Designing a minibinder for cell envelope biogenesis protein OmpA

The target is cell envelope biogenesis protein OmpA from an unclassified Acinetobacter.

Target sequence: MKYSLIASLCIALTLAACTTTKMQSTNGVQDLDQKILIELKQGLPLYFNHNSRQIDVRYEPYLTAASKILAQNKSFILQVDGHTDNRGSIAANQKVSLERANAVRNELVMQYNVDPKQISTQGYGPNQPIADNTTEEGRALNRRVNLTLKIQ

Starting binder sequence: DFLNFLSDEEIMSYIKLFVRQVRKKAGLGDDDDSKIEELAQRLLKIVQEFLKKKDKKKAYEDFLEILKEHGLEGFEDRVENFLDFLEEEFPDYQ

The predicted pose of the binder on its target:
């Protein structure tokens, strides 16, 4: 009983301590990466100001995580879909939406060294709103790029 | 070819972005625009030939050699991705 209990406890403590230490030392990083992966699978939104193509620096952790996932999985494709609110002409909005998607693609390639063969871009203009275009709050939500991870 | 001069301005802008990124990553502490311009001009000639002839292997090797001469080693994957990006952006370069 004494030796059996001590041996089991030592083995369990060793495994638990190693597992716990690993989980504790990476727990915050693992939680953020897991949340970002879930959002990428569902379509992670990046929001833009009116007519802007500038990517806010707050998205740096998301682009970093996306680049790591793509580097580890060469068969994965990141679909990058651009959108606008309904202000302006349809032609101008089609152009802005594609330019937003391409700006994200260019950032991923140039800054994060993502393989461009793993990125697909499209612009939808104002044709796929997710919020009310009659309010500024809704228009701000429509001015976006969605990053969707396509897993094989 | 005079139809290429507008594309060449765009290509040069991408090359300067590339050069800034690799210099920053290498910790070369001098972001002097003249050093970026000098390197970018040498790389432009390689990229022009690449986009005309589609000889990626030669372009890749020449690009890395020029980077090495400027103290920029270890960027093999970035060069490959950049050449692929340029080919996708300028498919009709003449």
């Amino acid at each position: 009983m004494k030796y059996s209990l001590i041996a089991s406890l030592c083995i369990a403590l060793t495994l638990a301590a190693c597992t716990t230490t690993k989980m504790q030392s990476t727990n915050g990083v693992q939680d953020l990466d897991q949340k970002i992966l879930i959002e990428l699978k569902q379509g992670l939104p990046l929001y833009f100001n009116h007519n802007s193509r500038q990517i806010d620096v707050r998205y740096e952790p998301y682009l970093t995580a996306a680049s790591k996932i793509l580097a580890q999985n060469k068969s994965f494709i990141l679909q990058v879909d651009g959108h606008t609110d309904n202000r302006g002409s349809i032609a101008a909005n089609q152009k802005v939406s594609l330019e937003r998607a391409n700006a994200v693609r260019n950032e991923l390639v140039m800054q994060y060294n993502v393989d461009p063969k793993q990125i697909s871009t499209q612009g939808y203009g104002p044709n796929q709103p997710i919020a009310d275009n009659t309010t500024e709050e809704g228009r701000a939500l429509n001015r976006r790029v969605n990053l969707t991870l396509k897993i094989q | 070819d005079f139809l290429n001069f507008l594309s060449d301005e765009e290509i040069m802008s991408y090359i300067k972005l590339f050069v800034r990124q690799v210099r920053k990553k290498a910790g070369l502490g001098d972001d002097d625009d003249s050093k970026i311009e000098e390197l970018a001009q040498r790389l432009l000639k390689i990229v022009q030939e690449f986009l005309k002839k589609k000889d990626k292997k030669k372009a890749y090797e020449d690009f890395l050699e020029i980077l090495k001469e400027h103290g920029l080693e270890g960027f093999e994957d970035r060069v490959e991705n950049f050449l692929d990006f340029l080919e996708e952006e300028f498919p009709d370069y003449q």

All structures and binding outcomes here are computational predictions, not experimental measurements.

Mutant 1. R78L and F82Y alter helix 4 of the starting binder, our first incumbent (the best design so far). Arg78 hydrogen-bonds to the backbone of target Met110 and Gln111 and rests against Asn113, while Phe82 contacts Met110. Owing to these edits, the predicted complex weakens greatly, and both are dropped. No reliable bound pose emerges. Leucine's side chain cannot donate hydrogen bonds and tyrosine adds a polar hydroxyl, so either could be responsible.

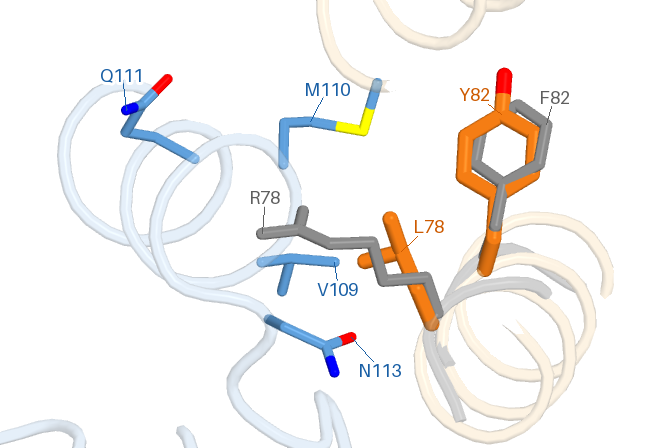
R78L and F82Y overlaid on the incumbent's pose near Met110, Gln111 and Asn113, with old side chains gray, new ones orange and target residues blue. Only one of the repeated predictions is pictured each time, with dashes for its possible hydrogen bonds; the text follows the consensus of the predictions, so the two can differ.

Mutant 2. F85L replaces a helix 4 ring that lies against target Arg105, Asn106, Val109 and Pro116. The mutant is predicted to bind more strongly than the incumbent and takes its place. Leu85 gives up Asn106 in this model but keeps the other partners and reaches Met110. A smaller, flexible hydrocarbon probably fits this largely nonpolar patch better than a flat ring.

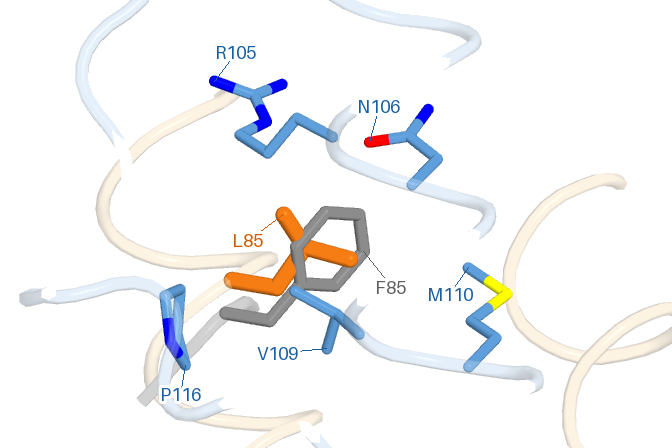
F85L with target Arg105, Asn106, Val109, Met110 and Pro116.

Mutant 3. Q21V changes a helix 1 glutamine that hydrogen-bonds to target Gln111. Basically, the edit pushes predicted binding sharply upward, and it is carried forward. Val21 simply leans on Gln111. An exposed hydrogen bond competes with water and may be worth little, whereas valine is compact and easy to bury, though this small contact hardly explains so large a gain.

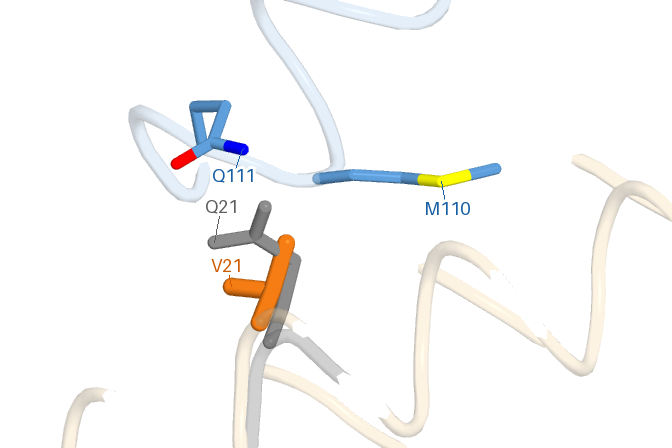
Q21V beside target Met110 and Gln111.

Mutant 4. Y14N and D84Q come together. Tyr14, on helix 1, hydrogen-bonds to target Asn106 and presses against it and Met110. Asp84, on helix 4, touches Pro116 and forms a salt bridge with Lys117, close to the like-charged Asp115. The modelled interaction loses strength against the incumbent, so neither edit stays. Asn14 retains only Met110, and Gln84 touches Pro116 and Lys117 without the charge pairing. The lost ring contacts, the lost salt bridge or both may outweigh a new hydrogen bond from binder Glu89 to target Asn106.

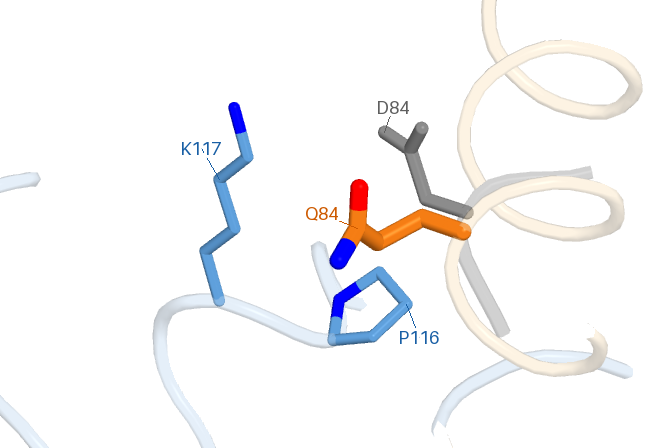
D84Q beside target Pro116 and Lys117.

Mutant 5. K56P and N81D affect helices 3 and 4. Lys56 sits near the target's similarly charged Lys117. Asn81 hydrogen-bonds to both the backbone and side chain of target Asn113 and touches Pro116. The pair is expected to weaken the complex severely and is discarded. The model finds no dependable binding arrangement. Proline may disrupt helix 3, while aspartate removes a hydrogen-bond donor and brings negative charge toward target Asp115.

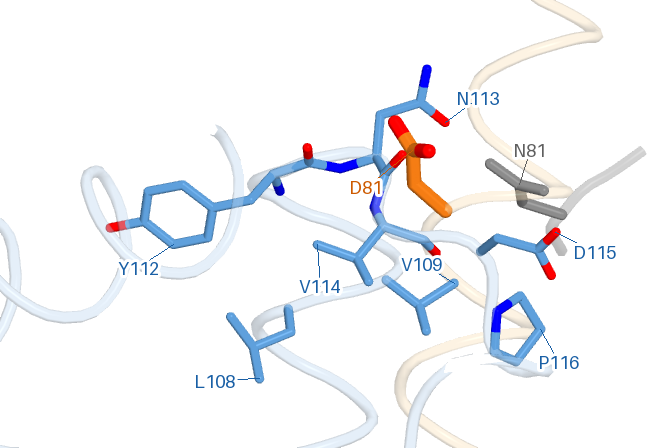
N81D overlaid on the incumbent's pose, near target Asn113, Asp115 and Pro116.

Mutant 6. R78E reverses the charge of the arginine that now hydrogen-bonds to the backbone of target Met110 and rests on Asn113. Owing to this edit, the computed complex weakens, and Arg78 stays. Glu78 still touches Asn113 but loses the hydrogen bond. Backbone carbonyls near the end of a target helix favor a positive donor, which probably explains the result; the leucine in mutant 1 could not supply one either.

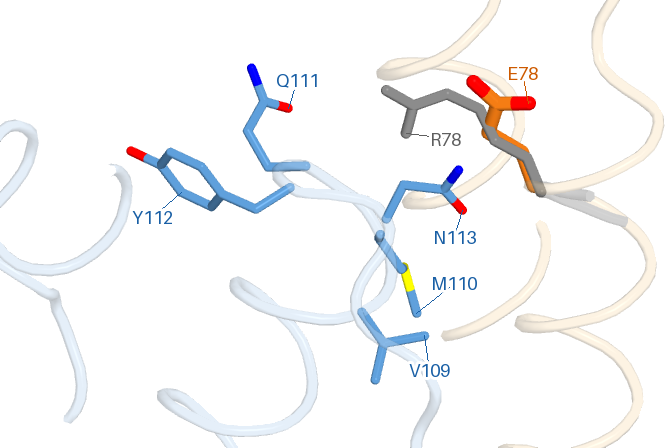
R78E beside target residues Val109 through Asn113.

Mutant 7. L17K replaces a helix 1 leucine touching target Met110, and E89Q neutralizes a helix 4 glutamate salt-bridged to target Arg105. Predicted binding is stronger than the incumbent's, and both edits are kept. Lys17 still contacts Met110 and adds a salt bridge to Glu107, while Gln89 holds Arg105 through a hydrogen bond. Lysine offers both a hydrocarbon stem and a charged tip, which may suit this spot, but the gain belongs to the pair.

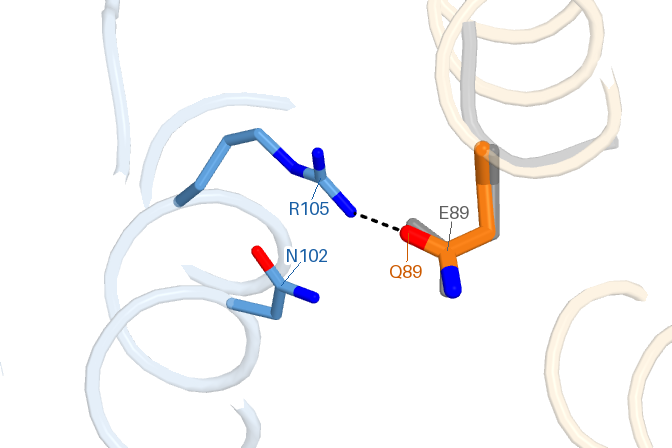
E89Q near target Asn102 and Arg105.

Mutant 8. K17G removes the side chain that now pairs with target Glu107 and lies on Met110. Basically, the edit moves predicted binding almost nowhere, so Lys17 remains. Gly17 only grazes Met110, and binder Val21 picks up contact with that residue. Either this compensates or the salt bridge contributes little, which cautions against crediting it for the previous gain.

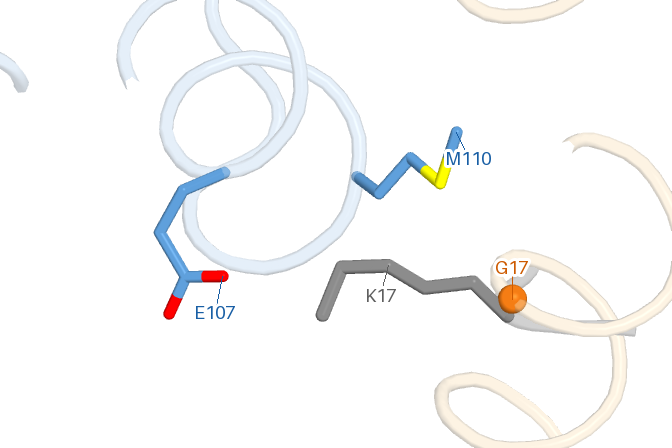
K17G near target Glu107 and Met110.

Mutant 9. Q89V exchanges the glutamine hydrogen-bonded to target Arg105 for a short nonpolar residue. The predicted interaction keeps roughly the strength of the incumbent, which stays in place. Val89 scarcely reaches Arg105, and binder Leu85 loses a contact it had regained with target Asn106. Position 89 seems not to need a polar link, perhaps because water serves the arginine equally well.

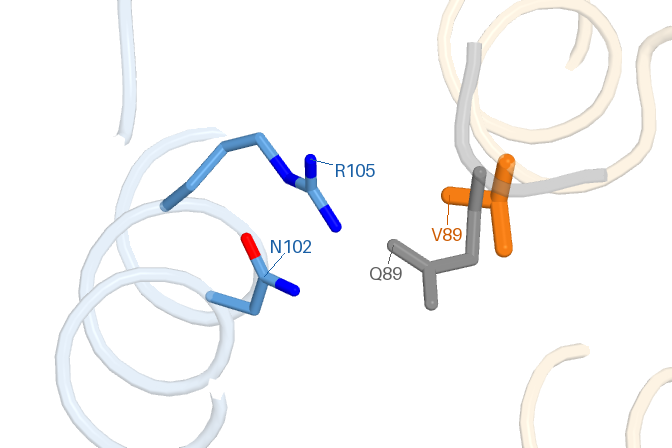
Q89V near target Asn102 and Arg105.

Mutant 10. V21S and F82M change two neighbors of target Met110. Val21 now only brushes Met110 and Gln111, while Phe82 sits against Met110. These edits are expected to weaken the complex greatly, and neither is adopted. Ser21 hydrogen-bonds to the Met110 backbone and touches Gln111, while Met82 and binder Phe18 both contact Met110. The contacts do not explain the loss. Position 21 may prefer a nonpolar group, consistent with mutant 3, or the Phe82 ring may support the local packing.

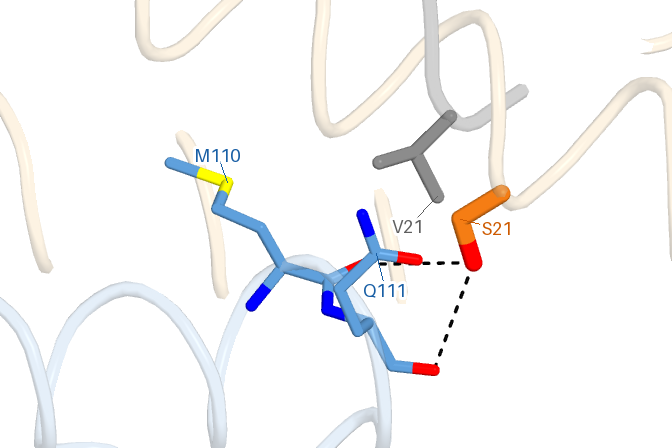
V21S beside target Met110 and Gln111.

Mutant 11. E9R and E88I replace two glutamates. Glu9, on helix 1, has no lasting target contact, and Glu88, on helix 4, forms a salt bridge with target Arg105. Owing to the pair, the predicted complex strengthens, giving a new incumbent. Arg9 also stays clear of the target, while Ile88 trades the salt bridge for contact with Pro116. Covering the nonpolar proline ring is a plausible benefit, although an indirect effect of Arg9 cannot be excluded.

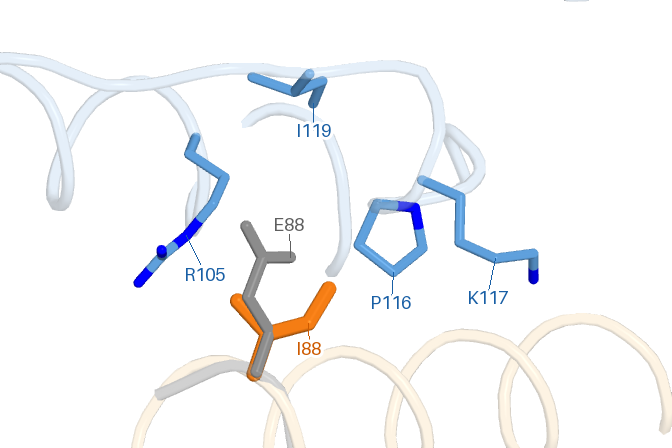
E88I with target Arg105, Pro116, Lys117 and Ile119.

Mutant 12. N81M and Q89W alter two amides on helix 4. Asn81 hydrogen-bonds to target Asn113 and touches Pro116, and Gln89 hydrogen-bonds to Arg105. This mutant is predicted to bind far less strongly than the incumbent and is set aside. It has no trustworthy pose. Methionine cannot reproduce the amide's hydrogen bonds, and mutant 5 also lacked Asn81, so suspicion falls there, but bulky tryptophan could interfere too.

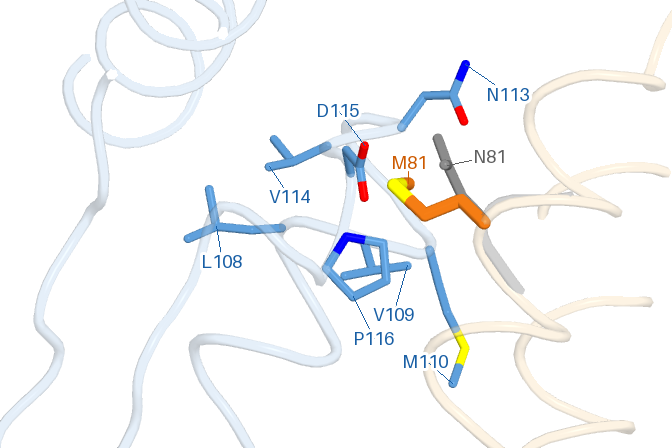
N81M overlaid on the incumbent's pose, near target Met110, Asn113 and Pro116.

Mutant 13. Y14R and D84N revisit the tyrosine that engages target Asn106 and Met110 and the aspartate that meets Pro116 and Lys117, near Asp115. Basically, these edits push computed binding downward, and the incumbent stands. Arg14 keeps only Met110, and Asn84 only Pro116. As in mutant 4, the tyrosine's hydrogen bond and the salt bridge vanish together, so at least one of the original residues probably matters.

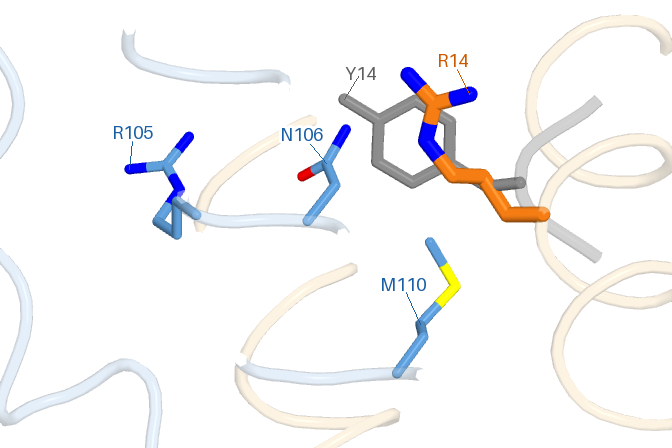
Y14R near target Arg105, Asn106 and Met110.

Mutant 14. K35E reverses a charge on helix 2, where Lys35 makes no persistent target contact. The modelled interaction keeps about the same strength, and the edit is not retained. Glu35 likewise has no steady partner, so the site is probably too remote to matter.

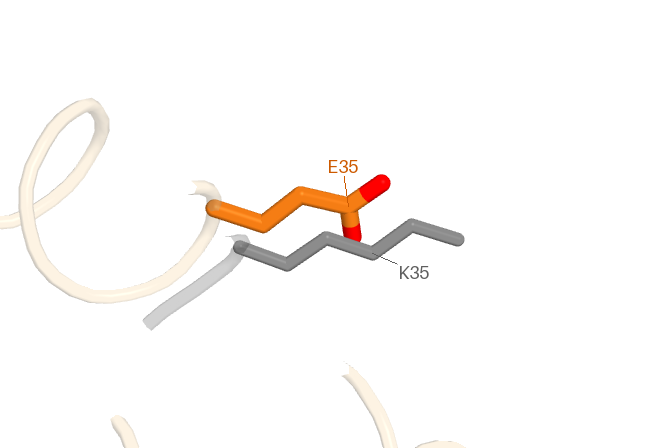
K35E, with no target residue near enough to be drawn.

Mutant 15. L85I substitutes an isomer for the leucine now touching target Arg105, Asn106, Val109, Met110 and Pro116. This edit is expected to weaken the complex greatly, so Leu85 stays. Ile85 misses Asn106 and Met110. Elsewhere on the binder, Tyr14 no longer packs against Asn106, and Ile88 loses Pro116. Isoleucine branches nearer the backbone, which probably spoils the fit for its neighbors as well. With phenylalanine also predicted to trail leucine, shape appears to matter beyond hydrophobicity.

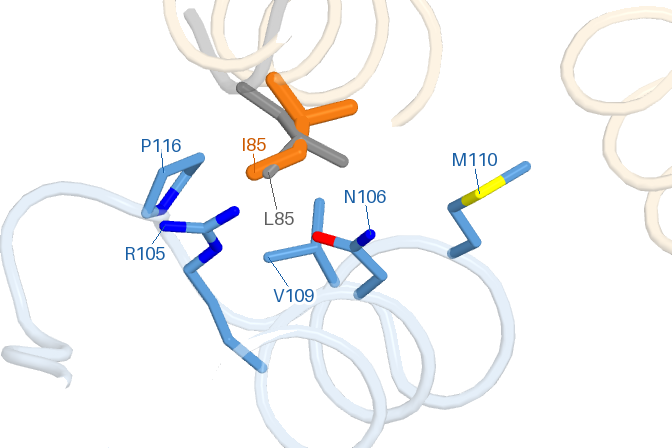
L85I with target Arg105, Asn106, Val109, Met110 and Pro116.

The best design overall is mutant 11, which carries E9R, L17K, Q21V, F85L, E88I and E89Q. It is predicted to bind far more strongly than the starting design, with a confidently modelled interface.

Final binder sequence: DFLNFLSDREIMSYIKKFVRVVRKKAGLGDDDDSKIEELAQRLLKIVQEFLKKKDKKKAYEDFLEILKEHGLEGFEDRVENFLDLLEIQFPDYQ

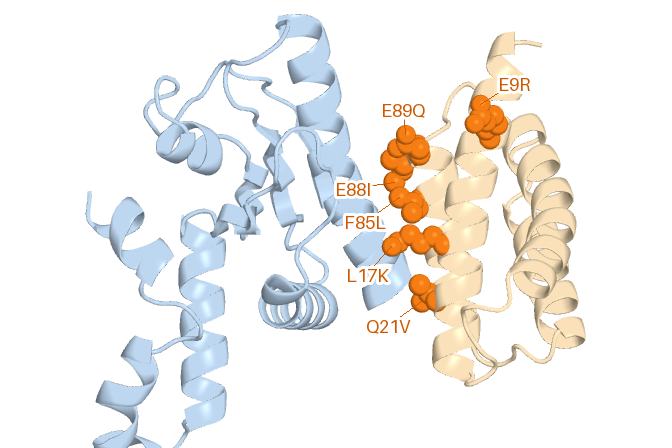
The final complex, with the target pale blue, the binder pale orange and side chains that differ from the start as orange spheres.

The predictions favor a binder that covers the target's Val109, Met110 and Pro116 with well-fitted nonpolar groups and hydrogen-bonds to the helix end and adjoining loop. The clearest preferences on the binder are leucine at 85, a small nonpolar residue such as valine at 21, and a positive donor, arginine, at 78. Evidence from paired edits also supports the Asn81 amide against target Asn113, Phe82 against Met110, Tyr14 against Asn106, Asp84 beside Lys117 and Ile88 on Pro116.

Binder positions 17, 35 and 89 tolerate some very different residues, and salt bridges to target Glu107 and Arg105 appear optional. The predictions argue against isoleucine or phenylalanine at 85, glutamine at 21 and an acid at 78. Less certainly, they discourage replacing Asn81 or Phe82, changing Tyr14 and Asp84 together, and putting proline into helix 3.